The binder covers a largely hydrophobic surface on its target, a transposase from Pseudomonadota. A β-strand runs through the site, offering backbone hydrogen bonds and a tryptophan side chain. An aspartate-bearing loop lies at one end of this strand and two arginines at the other, while the target's N-terminus and a helix add nonpolar side chains.

Target sequence: MIRIDVIWLATEPMDMRAGTDTALARVVAVFGAAKPHCAYLFANRRANRMKVLVHDGVGIWLAARRLNQGKFHWPGAHRGHEVELHAEQLQALVLGLPWQRVGANGAITLL

Starting minibinder, 89 residues: DSLEIDIGPPERGGRESYRRALSFIYEIIMAAAESGRLSPVRIRIRSEDERLARELERLFQRMAELAERGRVEEARRFYREEILRVLSQ

Predicted structure:
Amino acid sequence: MIRIDVIWLATEPMDMRAGTDTALARVVAVFGAAKPHCAYLFANRRANRMKVLVHDGVGIWLAARRLNQGKFHWPGAHRGHEVELHAEQLQALVLGLPWQRVGANGAITLL
Amino acid sequence: DSLEIDIGPPERGGRESYRRALSFIYEIIMAAAESGRLSPVRIRIRSEDERLARELERLFQRMAELAERGRVEEARRFYREEILRVLSQ
Repeated sequence: MIRIDVIWLATEPMDMRAGTDTALARVVAVFGAAKPHCAYLFANRRANRMKVLVHDGVGIWLAARRLNQGKFHWPGAHRGHEVELHAEQLQALVLGLPWQRVGANGAITLL
Repeated sequence: DSLEIDIGPPERGGRESYRRALSFIYEIIMAAAESGRLSPVRIRIRSEDERLARELERLFQRMAELAERGRVEEARRFYREEILRVLSQ
């Protein structure tokens, strides 16, 4: 049901104690704006916690996820400050799975 | 593995933004269940309406338990019939 047109990932860590207001300020600092129908992803340095800020066209909300074991597959800064994801990649990322090849060349690989 | 999901108060959009946030989380849970990778989940919802938050937490946890047991279609029906009904009030 929810439409998300663009999914952005910030490669630099964010403090996971951040609430919605703080996360929104970080989105503006990194991406310039929180645009409608866009999702913005952040993780802590350990990559065992992540947050997603979503502008869904009617409002802005924040969701957080923690892994008890393992890490989210967060790209390093060598990939630049920001990385764009497809929806299937986001699903794999939040499950703690390798995601970068998901949807590449029309093929989807889930481990 | 367990997953903790913390949905904070929407900046605006009110109850409609809550519905959209829960729909997003619902899709993630169902995708995990269908792939056989759903771990036990703990949902936290923060709201000025604490009664609504507690009720939604309980309902979402019940849905997740169905999904964890592989009862995916029952979890989908529970979401539509119970959770969405609460959100429409």

All structures and effects on binding described here are computed predictions, not measurements. Each round makes substitutions in the template, meaning the best design so far, and is judged against it.

## Round 1: Four changes along helix 1

What does R20Y/S23G/F24S/A32T do in the binder's first helix? Predicted affinity falls, and the starting design remains the template.

Neither design has a reliable placement on the target, so contacts cannot explain the result. In general terms, the set removes a charge, shifts an aromatic ring by one turn and introduces glycine, which tends to loosen helices.

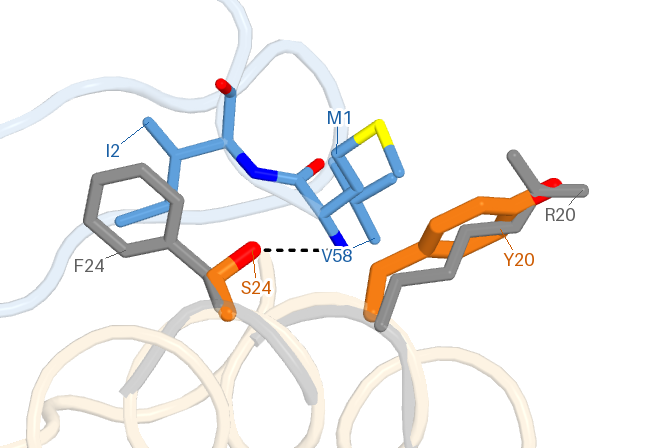
R20Y and F24S near target Met1, Ile2 and Val58, with the old binder laid onto the new pose; old side chains are gray, new ones orange and target residues blue. In every panel, a dashed line is a polar contact in that particular model; the discussion ignores those that don't recur across predictions.

## Round 2: A hydroxyl at position 24

How does F24Y fare on its own? It is predicted to impair binding and is dropped.

Tyrosine adds only a hydroxyl to this helix 1 ring. The position may prefer a purely nonpolar side chain, but both complexes are too uncertain to show why.

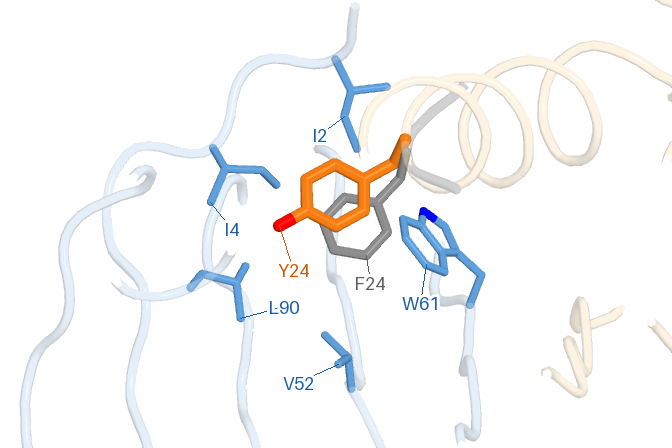
F24Y with target Ile2, Ile4, Val52, Trp61 and Leu90.

## Round 3: The loop and helix 1

What follows from E11G/A21I/F24S/I25R? The modelled interaction gets weaker, so the template stays.

The loop before helix 1 loses a charge, while the helix gains a branched side chain and trades two hydrophobic residues for polar ones. With no dependable pose, the loss cannot be traced to a contact.

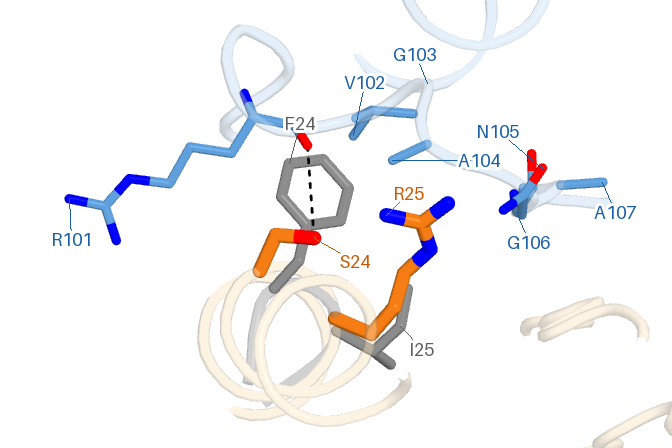
F24S and I25R beside the target stretch from Arg101 to Ala107, with the old binder laid onto the new pose.

## Round 4: Positions 2, 17 and 28

How does the binder respond to S2A/S17N/I28F? The combination is predicted to be damaging and is set aside.

It removes a hydroxyl from strand 1 and enlarges two helix 1 side chains. Where the binder sits remains unclear, and no single substitution can be blamed.

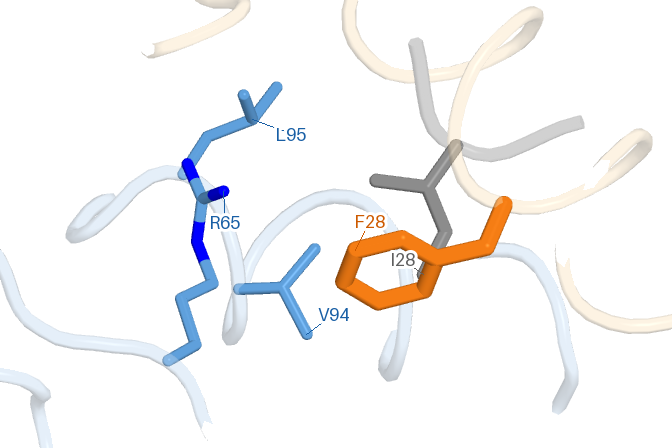
I28F with target Arg65, Val94 and Leu95.

## Round 5: Three charges and a ring

What is the effect of E4H/R20M/F24W/R37Q? Predicted affinity decreases, and none of the four is kept.

Strand 1, helix 1 and the following loop each lose a charged residue, and the ring at position 24 grows. The docking is again too doubtful to interpret.

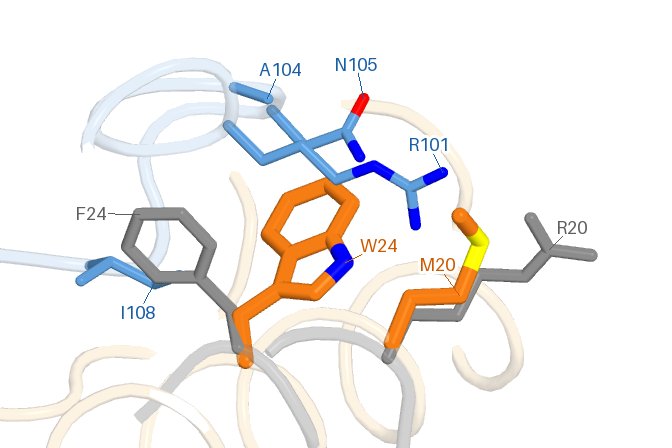
F24W and R20M near target Arg101, Ala104, Asn105 and Ile108, with the old binder superposed on the new pose.

## Round 6: Four changes along strand 1

What happens when strand 1 takes D1S/S2Q/E4Q/I5V? The set is predicted to impair binding, leaving the template unchanged.

The strand gives up two negative charges, and its hydrophobic side chain at position 5 shrinks. There are no trustworthy contacts to say which change matters.

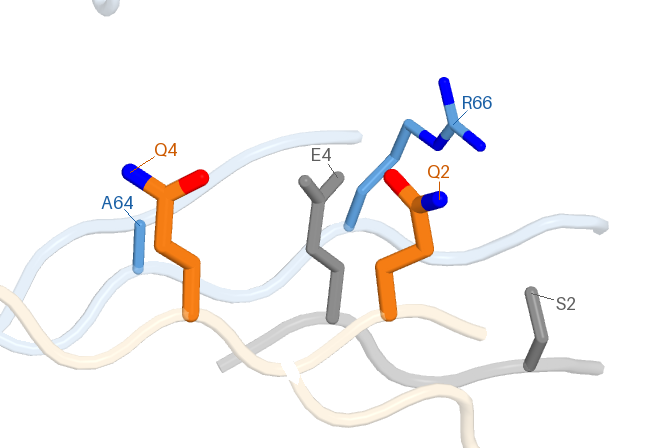
S2Q and E4Q near target Ala64 and Arg66, with the old binder laid onto the new pose.

## Round 7: Rearranging polar residues

How does D6E/A21Q/S35R/R37E compare with the template? Predicted affinity falls, and the variant is discarded.

It lengthens an acid in strand 1, adds long polar side chains to helix 1 and reverses a loop charge. Its placement is unresolved, so the cause is too.

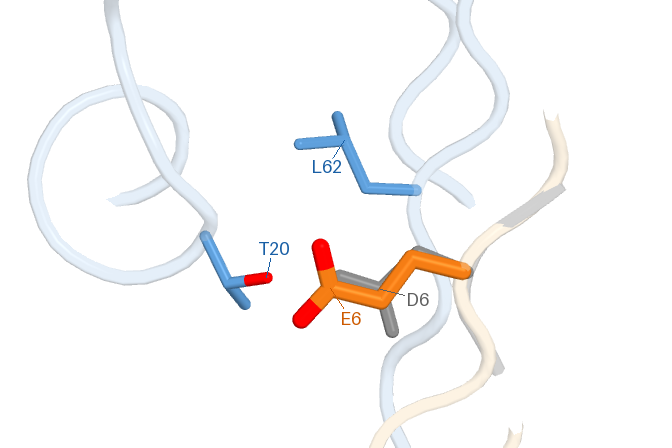
D6E near target Thr20 and Leu62, with the old binder superposed on the new pose.

## Round 8: Positions 5, 20 and 21

What comes of I5L/R20E/A21P? Predicted affinity rises sharply, and this design becomes the template.

The binder now takes a well-defined position. Leu5 in strand 1 rests against target Trp61 and Ala63. In helix 1, Pro21 also meets target Trp61, and Glu20 lies against target Asp56. Leucine and the proline ring both suit a broad aromatic surface, so gathering around the tryptophan plausibly anchors strand and helix together. This round alone cannot divide the credit among the three.

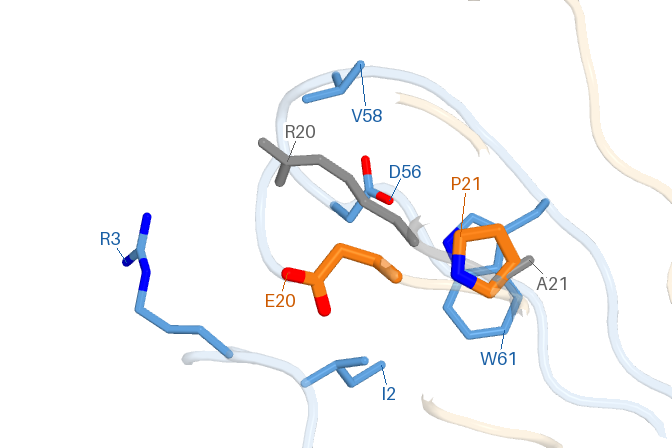
R20E and A21P with target Ile2, Arg3, Asp56, Val58 and Trp61.

## Round 9: Valine at position 21

What does P21V do to this template? The modelled interaction gets much weaker, so Pro21 stays.

Proline sits against target Trp61, whereas with valine the whole binder lacks a reliable placement. The two residues are nonpolar and similar in size, which suggests that proline's ring shape or its restraint on the backbone is what counts.

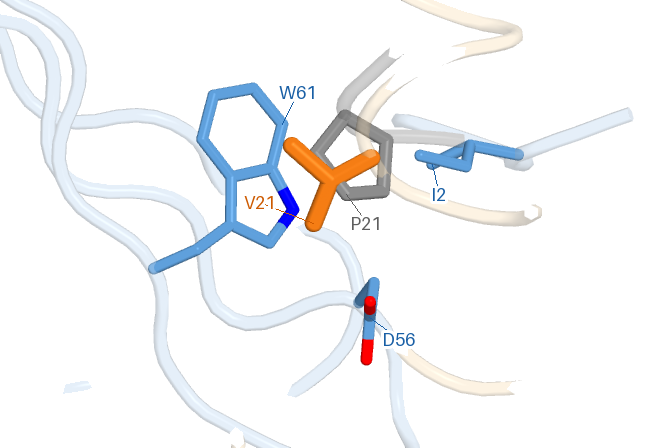
P21V with target Ile2, Asp56 and Trp61.

## Round 10: Arginine in the loop

How does the loop substitution P10R fare? It is predicted to improve binding and is carried forward.

Pro10 only grazes target Val58. Arg10 forms a salt bridge with target Asp56 and lies along Val58 and Gly59, a sensible match between a long, positively tipped side chain and a partly nonpolar, acidic loop. Elsewhere, binder Arg12 gains contact with target Val58, and binder Ile28 with target Arg65. Binder Glu20 now has its negative charge close to target Asp56, a repulsion that Arg10 may soften.

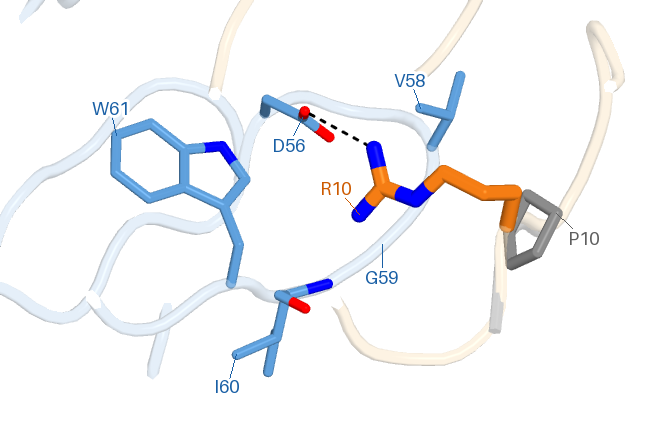
P10R with target Asp56, Val58, Gly59, Ile60 and Trp61.

## Round 11: Leucine at position 32

What does A32L change in helix 1? It is predicted to be tolerated, with about the same affinity, and the template keeps Ala32.

Alanine scarcely reaches target Leu95, while leucine settles against it. However, binder Ile28 loses its contact with target Arg65, so gain and loss may cancel.

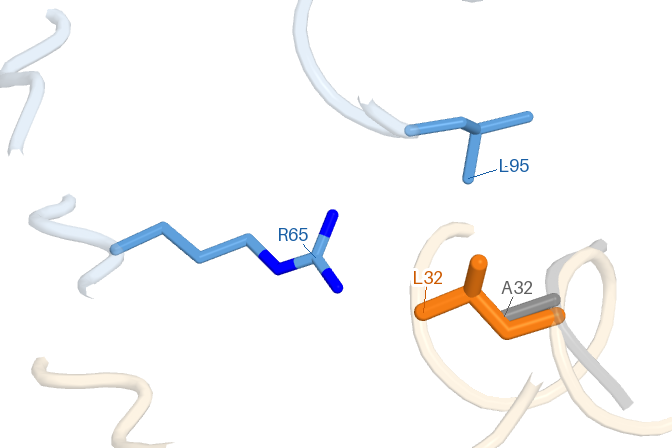
A32L with target Arg65 and Leu95.

## Round 12: Positions 8, 9 and 23

What results from G8P/P9R/S23A? Predicted affinity is essentially unchanged, and the set is not adopted.

In the loop, Gly8 makes a backbone hydrogen bond with target Ile60. Pro8, which has no amide hydrogen, loses that bond and leans on target Thr20. Position 9 only brushes the target as either proline or arginine. In helix 1, Ala23 makes fuller contact with target Ile2 than serine does. Binder Ile7 also gains target Trp61, while binder Arg10 loses target Gly59. These exchanges seem to balance.

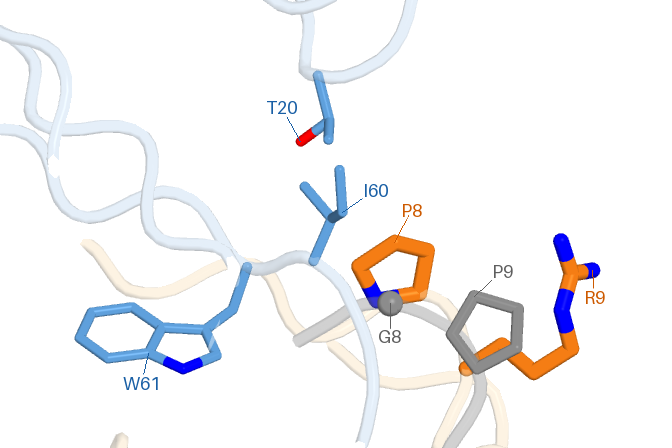
G8P and P9R with target Thr20, Ile60 and Trp61.

## Round 13: Strand, loop and helix together

How does D6E/G8P/E20D/A31L perform? Predicted affinity increases, and all four substitutions enter the template.

Glu6 preserves the hydrogen bond to target Thr20 and the backbone pairing with target Leu62. Pro8 trades the backbone bond to target Ile60 for packing against Thr20 and Trp61. Asp20 nestles against target Ile2 and Asp56, although the two acids remain close. Leu31 keeps alanine's contacts with target Leu95 and Leu111 and extends to Gln91.

Binder Phe24 also picks up target Ile4. In the loop, Arg10 loses target Gly59, and Glu11 loses both its backbone bond and its packing with target Val58. Broader side-chain packing may outweigh these losses, but no one substitution can be credited.

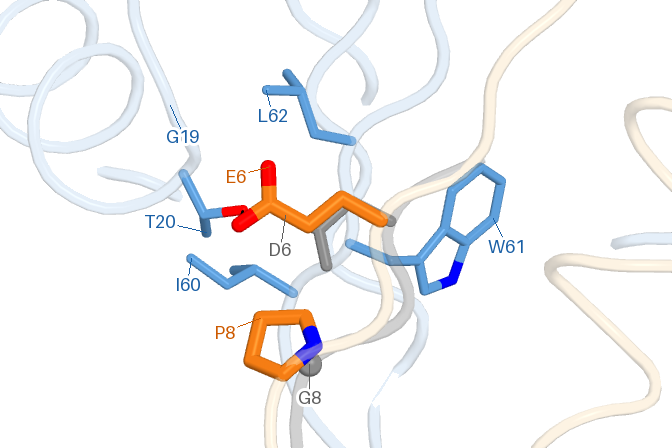
D6E and G8P with target Gly19, Thr20, Ile60, Trp61 and Leu62.

## Round 14: Position 21 in a new setting

What does P21V do in the updated template? Predicted affinity falls steeply, and proline is retained.

As in round 9, replacing the proline that meets target Trp61 leaves the binder without a dependable pose. The substitutions adopted since then apparently cannot compensate.

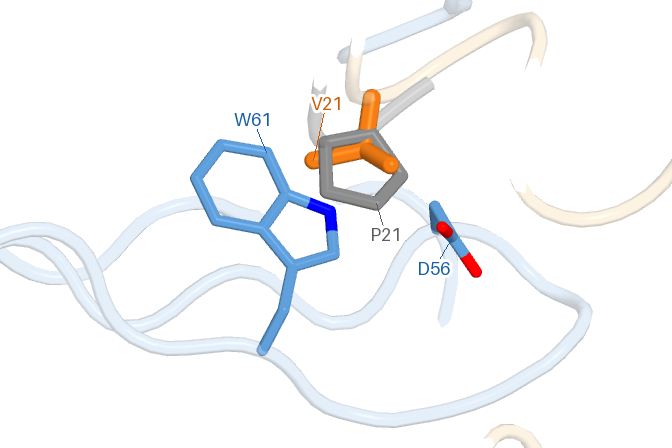
P21V with target Asp56 and Trp61.

## Round 15: The loop and position 20

What is the outcome of P8I/R10M/R12K/D20G? It is predicted to be severely damaging, so the template stands.

Ile8 keeps contact with target Thr20 and restores the backbone bond to Ile60, but gives up Trp61. Met10 lies on target Gly59 and Ile60 and cannot form the salt bridge with Asp56. Arg12 hydrogen-bonds to the backbone of target Gly57 and touches Val58, whereas Lys12 finds no lasting partner despite having the same charge. Gly20 only skims the surface.

Further along helix 1, Phe24 loses target Ile2 and Ile4, and Ile28 loses target Arg65. Loop and helix both appear to loosen, though each substitution's share is unknown.

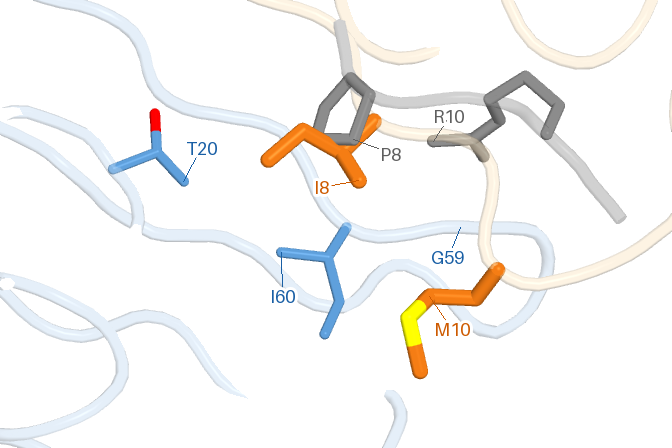
R10M and P8I near target Thr20, Gly59 and Ile60, with the old binder laid onto the new pose.

## Round 16: Strand 1 and position 24

What happens with E4V/E6F/F24Y? The modelled interaction gets far weaker, and the variant is rejected.

In the template, Glu4 and Glu6 pair through their backbones with target Ala64 and Leu62, and Glu6 also bonds to target Thr20. Phe24 sits among target Ile2, Ile4, Val52, Trp61 and Ala63. The variant cannot be placed reliably, so its contacts are unknown. A hydroxyl may be costly in that nonpolar pocket, consistent with round 2, but the strand substitutions could also be responsible.

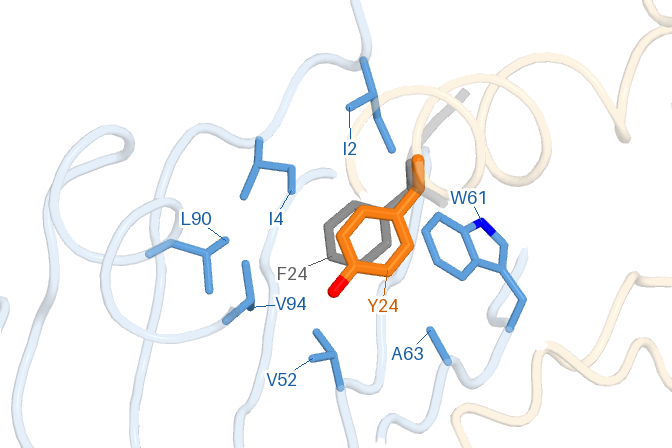
F24Y among target Ile2, Ile4, Val52, Trp61 and Ala63, with the variant laid onto the earlier design's pose.

## What this target wants

The best design overall comes from round 13. It carries I5L/D6E/G8P/P10R/R20D/A21P/A31L relative to the start, has a confidently modelled interface and is predicted to bind far better.

Final sequence: DSLELEIPPRERGGRESYRDPLSFIYEIIMLAAESGRLSPVRIRIRSEDERLARELERLFQRMAELAERGRVEEARRFYREEILRVLSQ

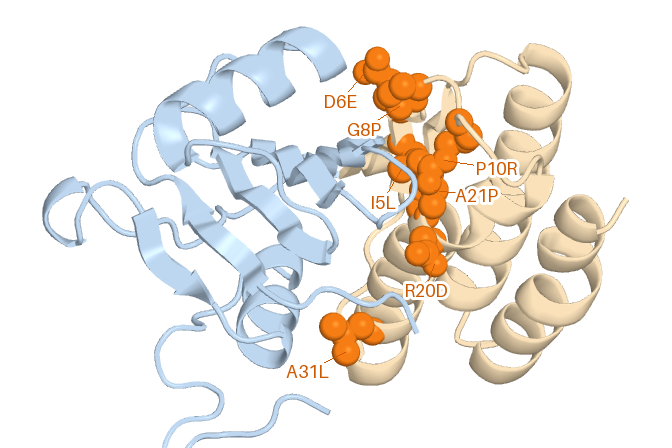
The whole final complex, with the target pale blue, the binder pale orange and side chains that differ from the start as orange spheres.

The predictions favor a binder strand that pairs with the target's strand, joining positions 2, 4 and 6 by backbone hydrogen bonds to target Arg66, Ala64 and Leu62. They also favor nonpolar side chains around target Trp61, supplied by binder Leu5, Pro8, Pro21 and Phe24. The evidence is clearest for proline at 21, and every variant replacing phenylalanine at 24 has lower predicted affinity.

Charge pairs flank this core. Binder Arg10, predicted to be advantageous on its own, meets target Asp56, with binder Arg12 holding the same target loop. At the other end, binder Asp1 meets target Arg65. Hydrophobic Ile28 and Leu31 on the binder cover the target helix at Val94 and Leu95, though their separate contributions are untested.

The predictions argue against valine at 21 and tyrosine at 24. Less directly, because the substitutions come in groups, they also disfavor serine or tryptophan at 24, hydrophobic replacements for the acids at 4 and 6, and removing the loop arginines at 10 and 12.